# Side-chain swaps in a nanobody against a plant CTD phosphatase

The starting design is a 123-residue nanobody that sits with its CDR2 and CDR3 loops against the FCP1 homology domain of the Arabidopsis thaliana ubiquitin-like domain-containing CTD phosphatase. Every structure and binding effect described here is computed, not measured.

Target: CRQGKKLLVLDIDYTLFDHRSTAENPLQLMRPYLHEFLTAAYAEYDIMIWSATSMKWVELKMTELGVLNNPNYKVTALLDHLAMITVQSDTRGIFDCKPLGLIWALLPEFYNPGNTIMFDDLRRNFVMNPQNGLTIKPFRKAHANRDTDQELVKLTQYLLTI

Starting design: EVQLVESGGGLVQAGGSLRLFCAASGFTVSESGISWLRQAPGKRREWVALITLVGNTFYADSVKDRFTISRDNAKNTVSLQMNSLKPEDTAIYFCARPAAGLLLLFRDDYAYWGQGTQVTVSS

Modelled complex:
């Protein structure tokens, strides 16, 4: 954690990586411009990864994509499905979500609602903190879309503006 | 019940080596990140090293290239090999484990702690 930095919380599946397509090289399923995006964000943001999968899968995937050992930025934390909570909604039934309040309670000297942004392809994941979330276009069908997808370039521009 | 027990501390001359051990019970060391931290007299606790679930290792700048963290899944232990020891390495050394669902990298706030083992480096 770095004093005076904001917080960026990122999902993996369909946000940074296409988990439904298959490839011999997992880098073929990585969303384009991922490392450029994280490098640019790291100048002003600490980076956390929060996925609805297991911690072992999260770490394995982040290692395979070169995220955990990248020389140009650092990841502050990994969170998995065990950090999520179950909520009940009259319109959506029972589902799990990613409460940013967990992070703010654990690290109040660094992060708060005024300096935290979450990018996730599923709006329901930030239902507890809707003003802190931005719904990201899902990166599906990587083999068809990876040559034209520029969502992370657009999100980089967004982070530089705010 | 999750427990961590450190051992292997002692008195060593500067430039010497020492190996610390962290015995885990109540969980499997390959299912969690495990860190070493240390607290010198009159100072705040400082993070030293981390080994993650998949075996990635991370080190504080002050100990990089001198200390090596490793894991023995058969014995359910994590160890810290400390080489080229300096008087400023004198501290109580703790191993620690994060809460489920969260792995903090480069941080000294963990859910489970051992009682610590003293390392004293004489000049």
């Amino acid at each position: 954690c770095r004093q005076g930095k904001k917080l960026l919380v990122l999902d993996i599946d369909y946000t940074l990586f296409d988990h439904r397509s298959t490839a011999e090289n997992p880098l073929q399923l990585m969303r384009p411009y991922l490392h450029e995006f994280l490098t640019a964000a790291y100048a002003e943001y600490d980076i956390m990864i929060w996925s609805a999968t297991s911690m072992k899968w999260v770490e394995l995937k982040m290692t395979e994509l070169g995220v955990l050992n990248n020389p140009n930025y650092k990841v502050t934390a990994l969170l998995d499905h065990l950090a999520m909570i179950t909520v009940q909604s009259d319109t959506r039934g029972i589902f799990d979500c990613k409460p940013l309040g967990l992070i703010w309670a654990l690290l109040p000297e660094f992060y708060n609602p005024g300096n935290t942004i979450m990018f996730d392809d599923l709006r329901r994941n930030f239902v507890m903190n809707p003003q802190n979330g931005l719904t990201i276009k899902p990166f599906r069908k990587a083999h068809a879309n990876r040559d034209t997808d520029q969502e992370l370039v657009k999100l980089t521009q967004y982070l530089l503006t705010i | 019940e999750v427990q961590l027990v450190e051992s292997g501390g002692g008195l060593v001359q500067a430039g010497g080596s020492l190996r610390l051990f962290c015995a885990a019970s109540g969980f499997t060391v390959s299912e969690s990140g495990i860190s070493w931290l240390r607290q010198a007299p009159g100072k705040r606790r400082e993070w030293v090293a981390l080994i993650t679930l998949v075996g990635n290792t991370f080190y504080a700048d002050s100990v990089k290239d001198r200390f090596t963290i490793s894991r023995d899944n058969a014995k359910n232990t994590v160890s810290l090999q400390m080489n080229s020891l300096k008087p400023e390495d004198t501290a109580i050394y703790f191993c620690a484990r994060p809460a489920a669902g969260l792995l903090l990298l480069f941080r000294d706030d963990y859910a489970y702690w051992g009682q610590g083992t003293q390392v004293t480096v004489s000049s």

Numbering is sequential along each chain, not by antibody convention. In CDR2, binder T52, L53, V54 and N56 gather around E59 on a target helix. In CDR3, binder G101, L103 and L105 form backbone hydrogen bonds with target D80, L78 and T76, while binder R107 pairs with target E109. Each design below modifies the template, meaning the best design so far.

## The CDR3 backbone pairing and the neighbouring helix

Q: What happens with G101Y in CDR3?

A: The swap is predicted to be neutral, so the template stays. Tyrosine keeps glycine's backbone bond to target D80 and adds packing against L82, A83 and L102. Other CDR3 contacts appear too, but binder L105 loses its backbone bond to target T76, which may offset the gains.

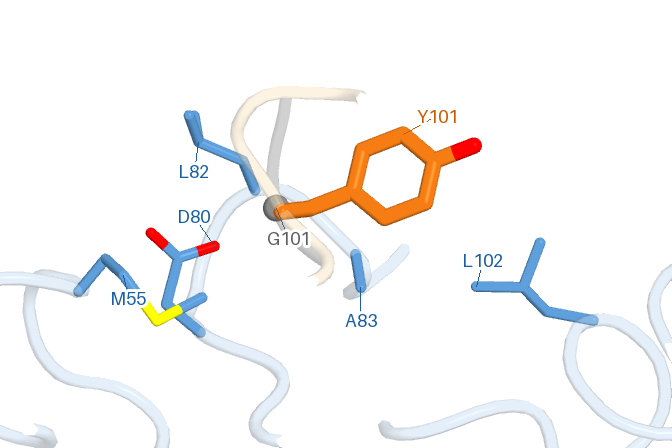
G101Y, with the old residue in gray, the new one in orange, and target residues including D80, L82, A83 and L102 in blue. In every panel, a dashed line is a polar contact in that particular model; the discussion ignores those that don't recur across predictions.

Q: How does L53P in CDR2 fare?

A: It scores about level with the template and is not kept. Leucine rests against target M55 and K56 and bonds to E59 through its backbone. Proline, which has no backbone NH to donate, only grazes them. The contacts do not explain why this costs so little.

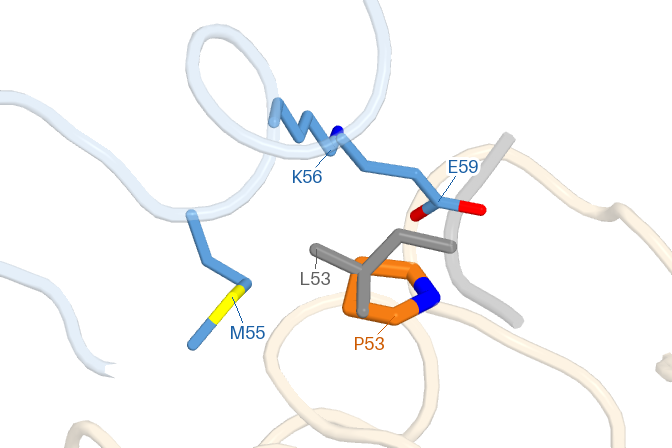
L53P beside target M55, K56 and E59.

Q: What about L102F together with L103V?

A: The pair is predicted to be probably deleterious, and both leucines stay. Phenylalanine reaches target L102 and I103 in addition to L79 and L106. The shorter valine keeps the backbone bond to target L78 but no longer packs against it, and binder L53 loses its bond to target E59. Neither swap can be blamed alone.

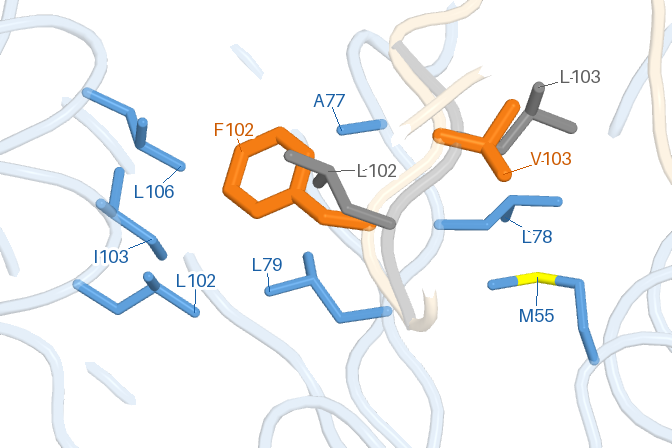
L102F and L103V among target M55, L78, L79, L102, I103 and L106.

Q: How does G101W compare?

A: This design scores slightly below the template, so glycine remains. Tryptophan preserves the bond to target D80 and adds contact with L79, L82, A83 and L102. As with tyrosine, covering more nonpolar surface here brings no predicted benefit.

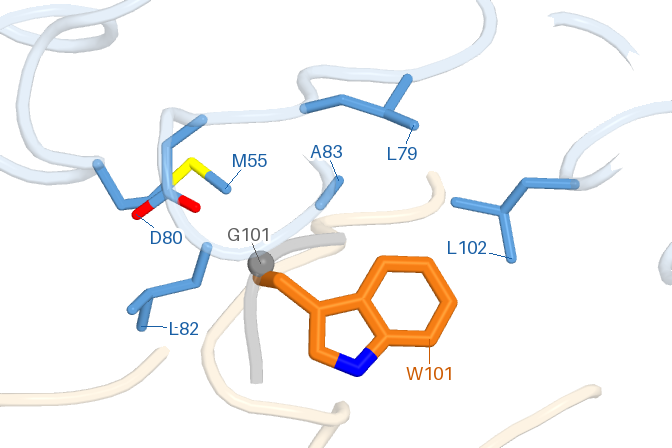
G101W near target L79, D80, L82, A83 and L102.

## The target helix and the flanks of CDR3

Q: What comes of combining V54L and D109N?

A: The design scores far above the template and replaces it. Valine touches only target E59, whereas the longer leucine lies across K56, E59 and L60 and adds a backbone hydrogen bond to E59, plausibly burying more of the helix face. Asparagine settles against target L106, which aspartate only brushes, and removes a negative charge near target E109. Either swap could contribute.

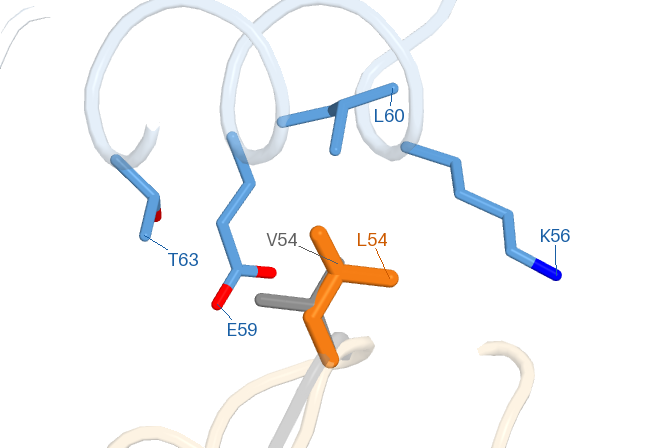
V54L against target K56, E59, L60 and T63.

Q: What do L103Q and F106Y do together?

A: They are predicted to be neutral as a pair, leaving the template unchanged. Glutamine retains leucine's contact with target M55 and its backbone bond to L78, and tyrosine leans on target K74 as phenylalanine does. Binder L53 loses its bond to target E59. A level result could reflect two harmless swaps or opposing effects.

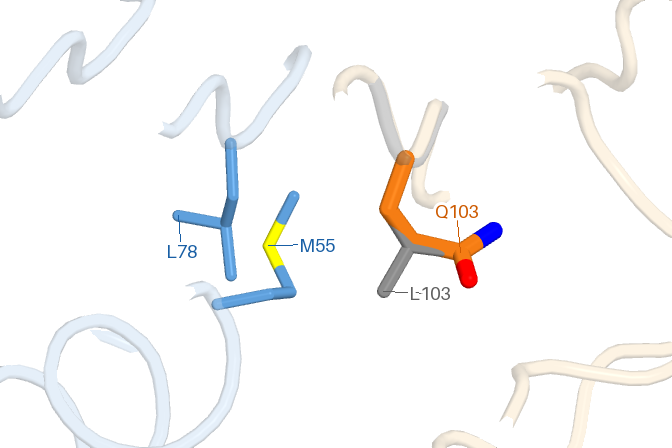
L103Q beside target M55 and L78.

Q: How does CDR2 respond to L54K?

A: The swap is predicted to be strongly deleterious, and leucine stays. Lysine still touches target E59 and keeps the backbone bond, but gives up K56 and L60. It forms no salt bridge with the glutamate, and its charge may sit poorly beside target K56. The site seems to favor nonpolar packing despite its charged surroundings.

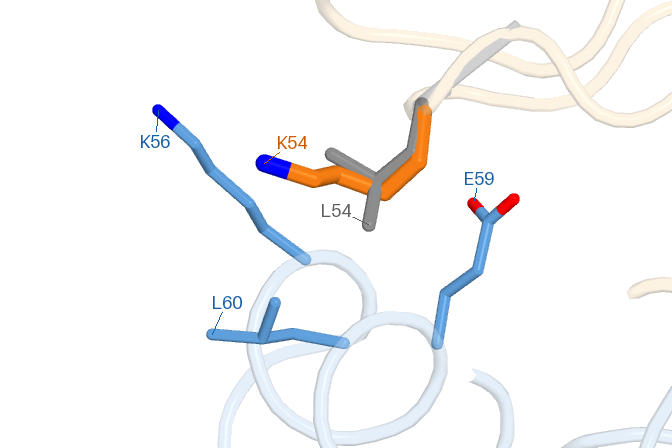
L54K with target K56, E59 and L60.

Q: What does F106Y do alone?

A: It scores above the template and is carried forward. Both rings lie against target K74, so the contacts do not reveal what the hydroxyl adds. Because the same template gains nothing when L103Q accompanies this swap, the glutamine probably carries a cost.

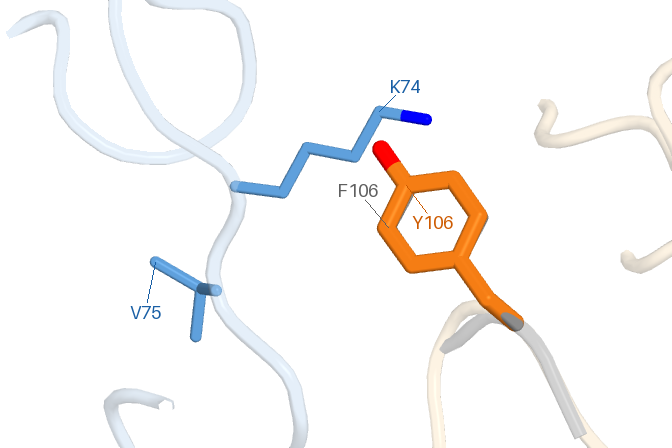
F106Y next to target K74 and V75.

Q: What is the effect of L105R?

A: The prediction is neutral, and the swap is set aside. Arginine gives up leucine's packing on target V75 and T76, along with the backbone bond to T76, and brings a positive charge near target K74. New contacts elsewhere, including a salt bridge from binder D61 to that lysine, may compensate.

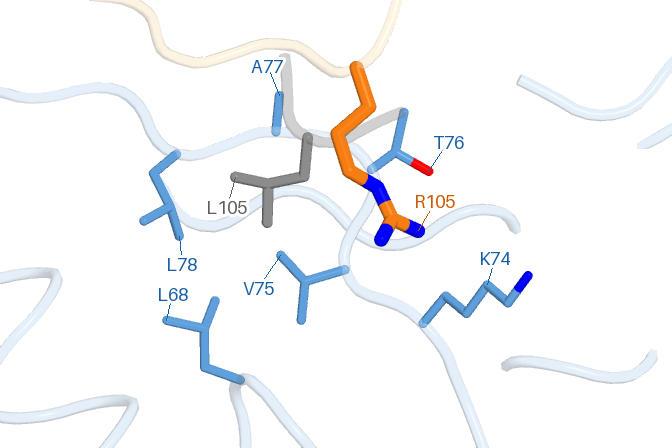
L105R along target K74, V75, T76, A77 and L78.

Q: Where does N109R land?

A: It scores below the template, which keeps asparagine. In this template asparagine only skims target L106, while arginine packs against L106 and L107 and forms a salt bridge with target E109. Binder L53 loses contact with target K56, but the contacts offer no clear reason for the decline.

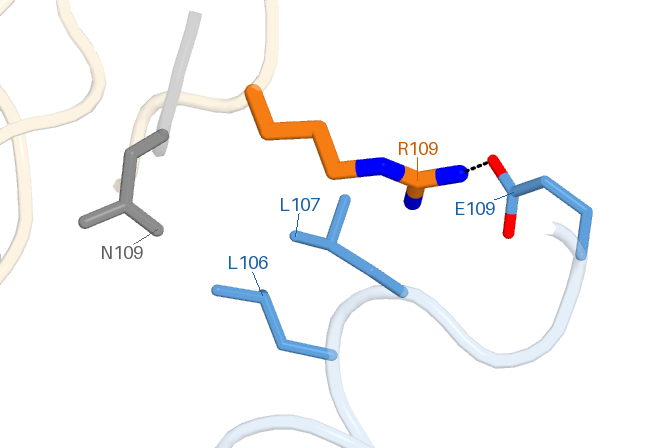
N109R facing target L106, L107 and E109.

Q: And L54I combined with R107S?

A: This design probably scores below the template and is not adopted. Isoleucine, which branches closer to the backbone than leucine, holds target E59 and L60 but misses K56. Serine has no lasting target contact, where arginine touches target C1 and pairs with E109. The two effects cannot be separated here.

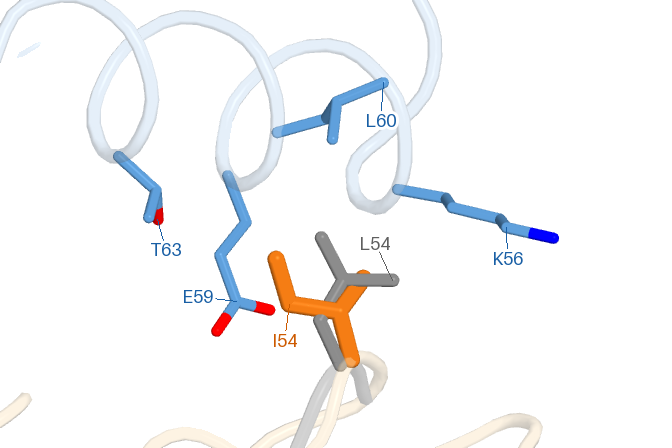
L54I against target K56, E59, L60 and T63.

## CDR3 along the target's loops and strand

Q: What does L105I change?

A: It is predicted to be beneficial and joins the template. Isoleucine keeps the backbone bond to target T76, although leucine's packing against V75 and T76 disappears. Beta-branched residues favor extended backbones, so it may steady the pairing, but the contacts alone do not account for the gain.

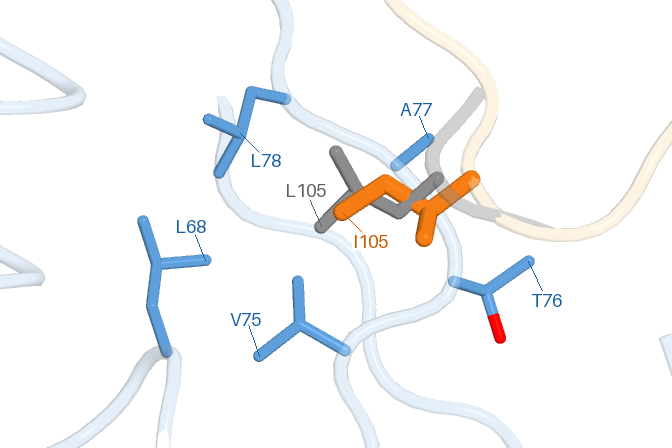
L105I alongside target L68, V75, T76, A77 and L78.

Q: How does R107V turn out?

A: Scoring slightly above the template, this design takes its place. Valine lightly touches target C1, T76 and L107, giving up arginine's closer packing and its salt bridge to E109. Meanwhile binder F58 meets target N69, and binder N109 bonds to the backbone of target L106. These gains may outweigh the losses, and the salt bridge appears dispensable.

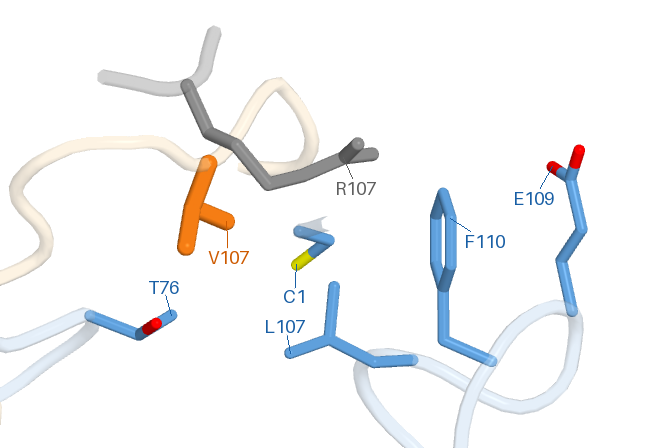
R107V among target C1, T76, L107, E109 and F110.

Q: What follows from L103T?

A: The design scores about the same as the template, and leucine is retained. Threonine reproduces its packing against target M55 and L78 and its backbone bond to L78, suggesting that a smaller, partly polar residue can do the same job.

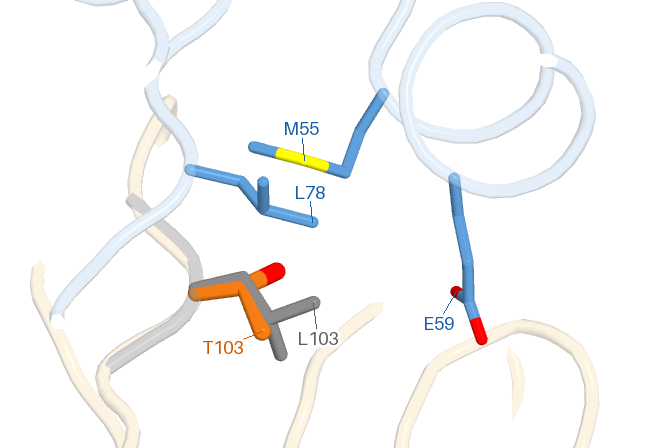
L103T with target M55, E59 and L78.

## The rim of the interface

Q: What is predicted for A100L?

A: A neutral effect, so alanine stays. Both side chains merely brush target L82, and the extra bulk finds nothing new to rest on.

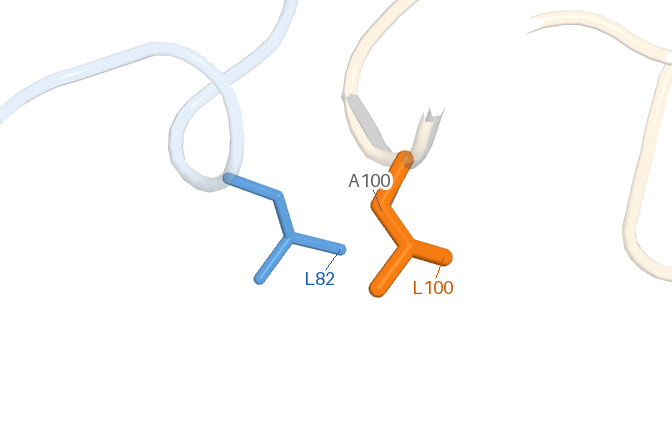
A100L near target L82.

Q: How does G55H in CDR2 score?

A: It scores on a par with the template and is not taken up. Histidine, like glycine, hardly reaches target E59. Elsewhere, binder N56 gains contacts with target L68 and N69, binder Y106 bonds to target T76, and binder F58 leaves target N69, with no evident net effect.

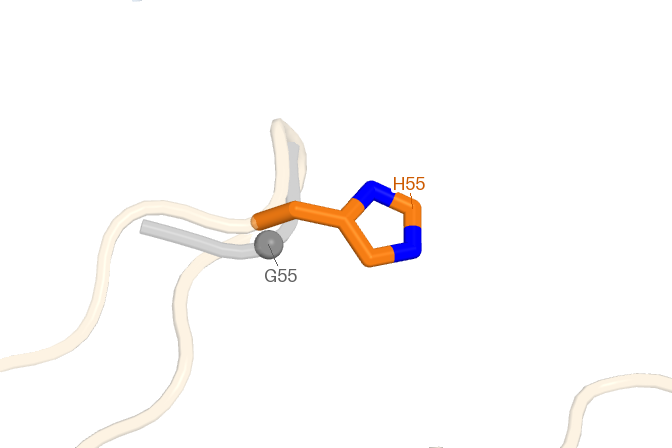
G55H, with no target residue close enough to be drawn.

## The interface as a whole

The best design carries V54L, L105I, F106Y, R107V and D109N. It scores far above the starting design, and its interface is predicted with confidence.

Final design: EVQLVESGGGLVQAGGSLRLFCAASGFTVSESGISWLRQAPGKRREWVALITLLGNTFYADSVKDRFTISRDNAKNTVSLQMNSLKPEDTAIYFCARPAAGLLLIYVDNYAYWGQGTQVTVSS

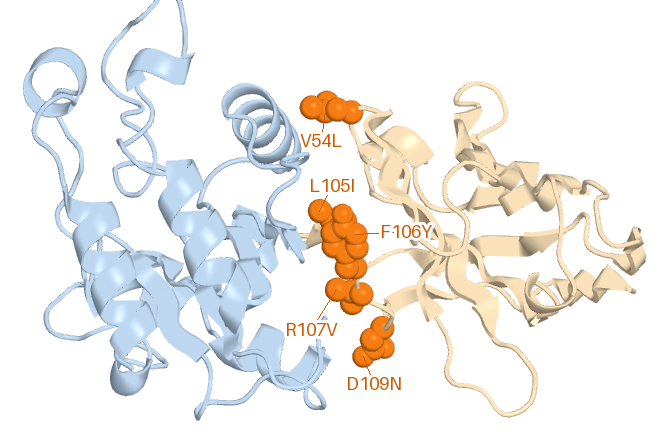
The final complex, with the target in pale blue, the binder in pale orange and side chains that differ from the start as orange spheres.

The predictions favor a binder that holds two neighbouring surfaces. On the target helix, binder T52, N56 and the backbones of L53 and L54 hydrogen-bond to target E59. Leucine is the favored side chain at binder position 54, where it spans target K56, E59 and L60.

Along the target strand and its adjoining loops, binder positions 101, 103 and 105 pair backbone to backbone with target D80, L78 and T76. In the binder, glycine suffices at 101, leucine or threonine suits 103, and isoleucine is preferred at 105. Binder L102 and L104 supply nonpolar contact with target L79 and L106. Further along CDR3, the predictions favor tyrosine at 106 against target K74, valine by a small margin at 107, and uncharged asparagine over arginine at 109. Target E109 finds a salt-bridge partner in the binder's framework R44.

The predictions argue most strongly against lysine at binder position 54, plainly against arginine at 109 and mildly against tryptophan at 101. Glutamine at 103, L102F with L103V, and L54I with R107S are probably best avoided too. Added bulk at 55 or 100 brings nothing, and on this target an extra contact or salt bridge does not by itself mean stronger predicted binding.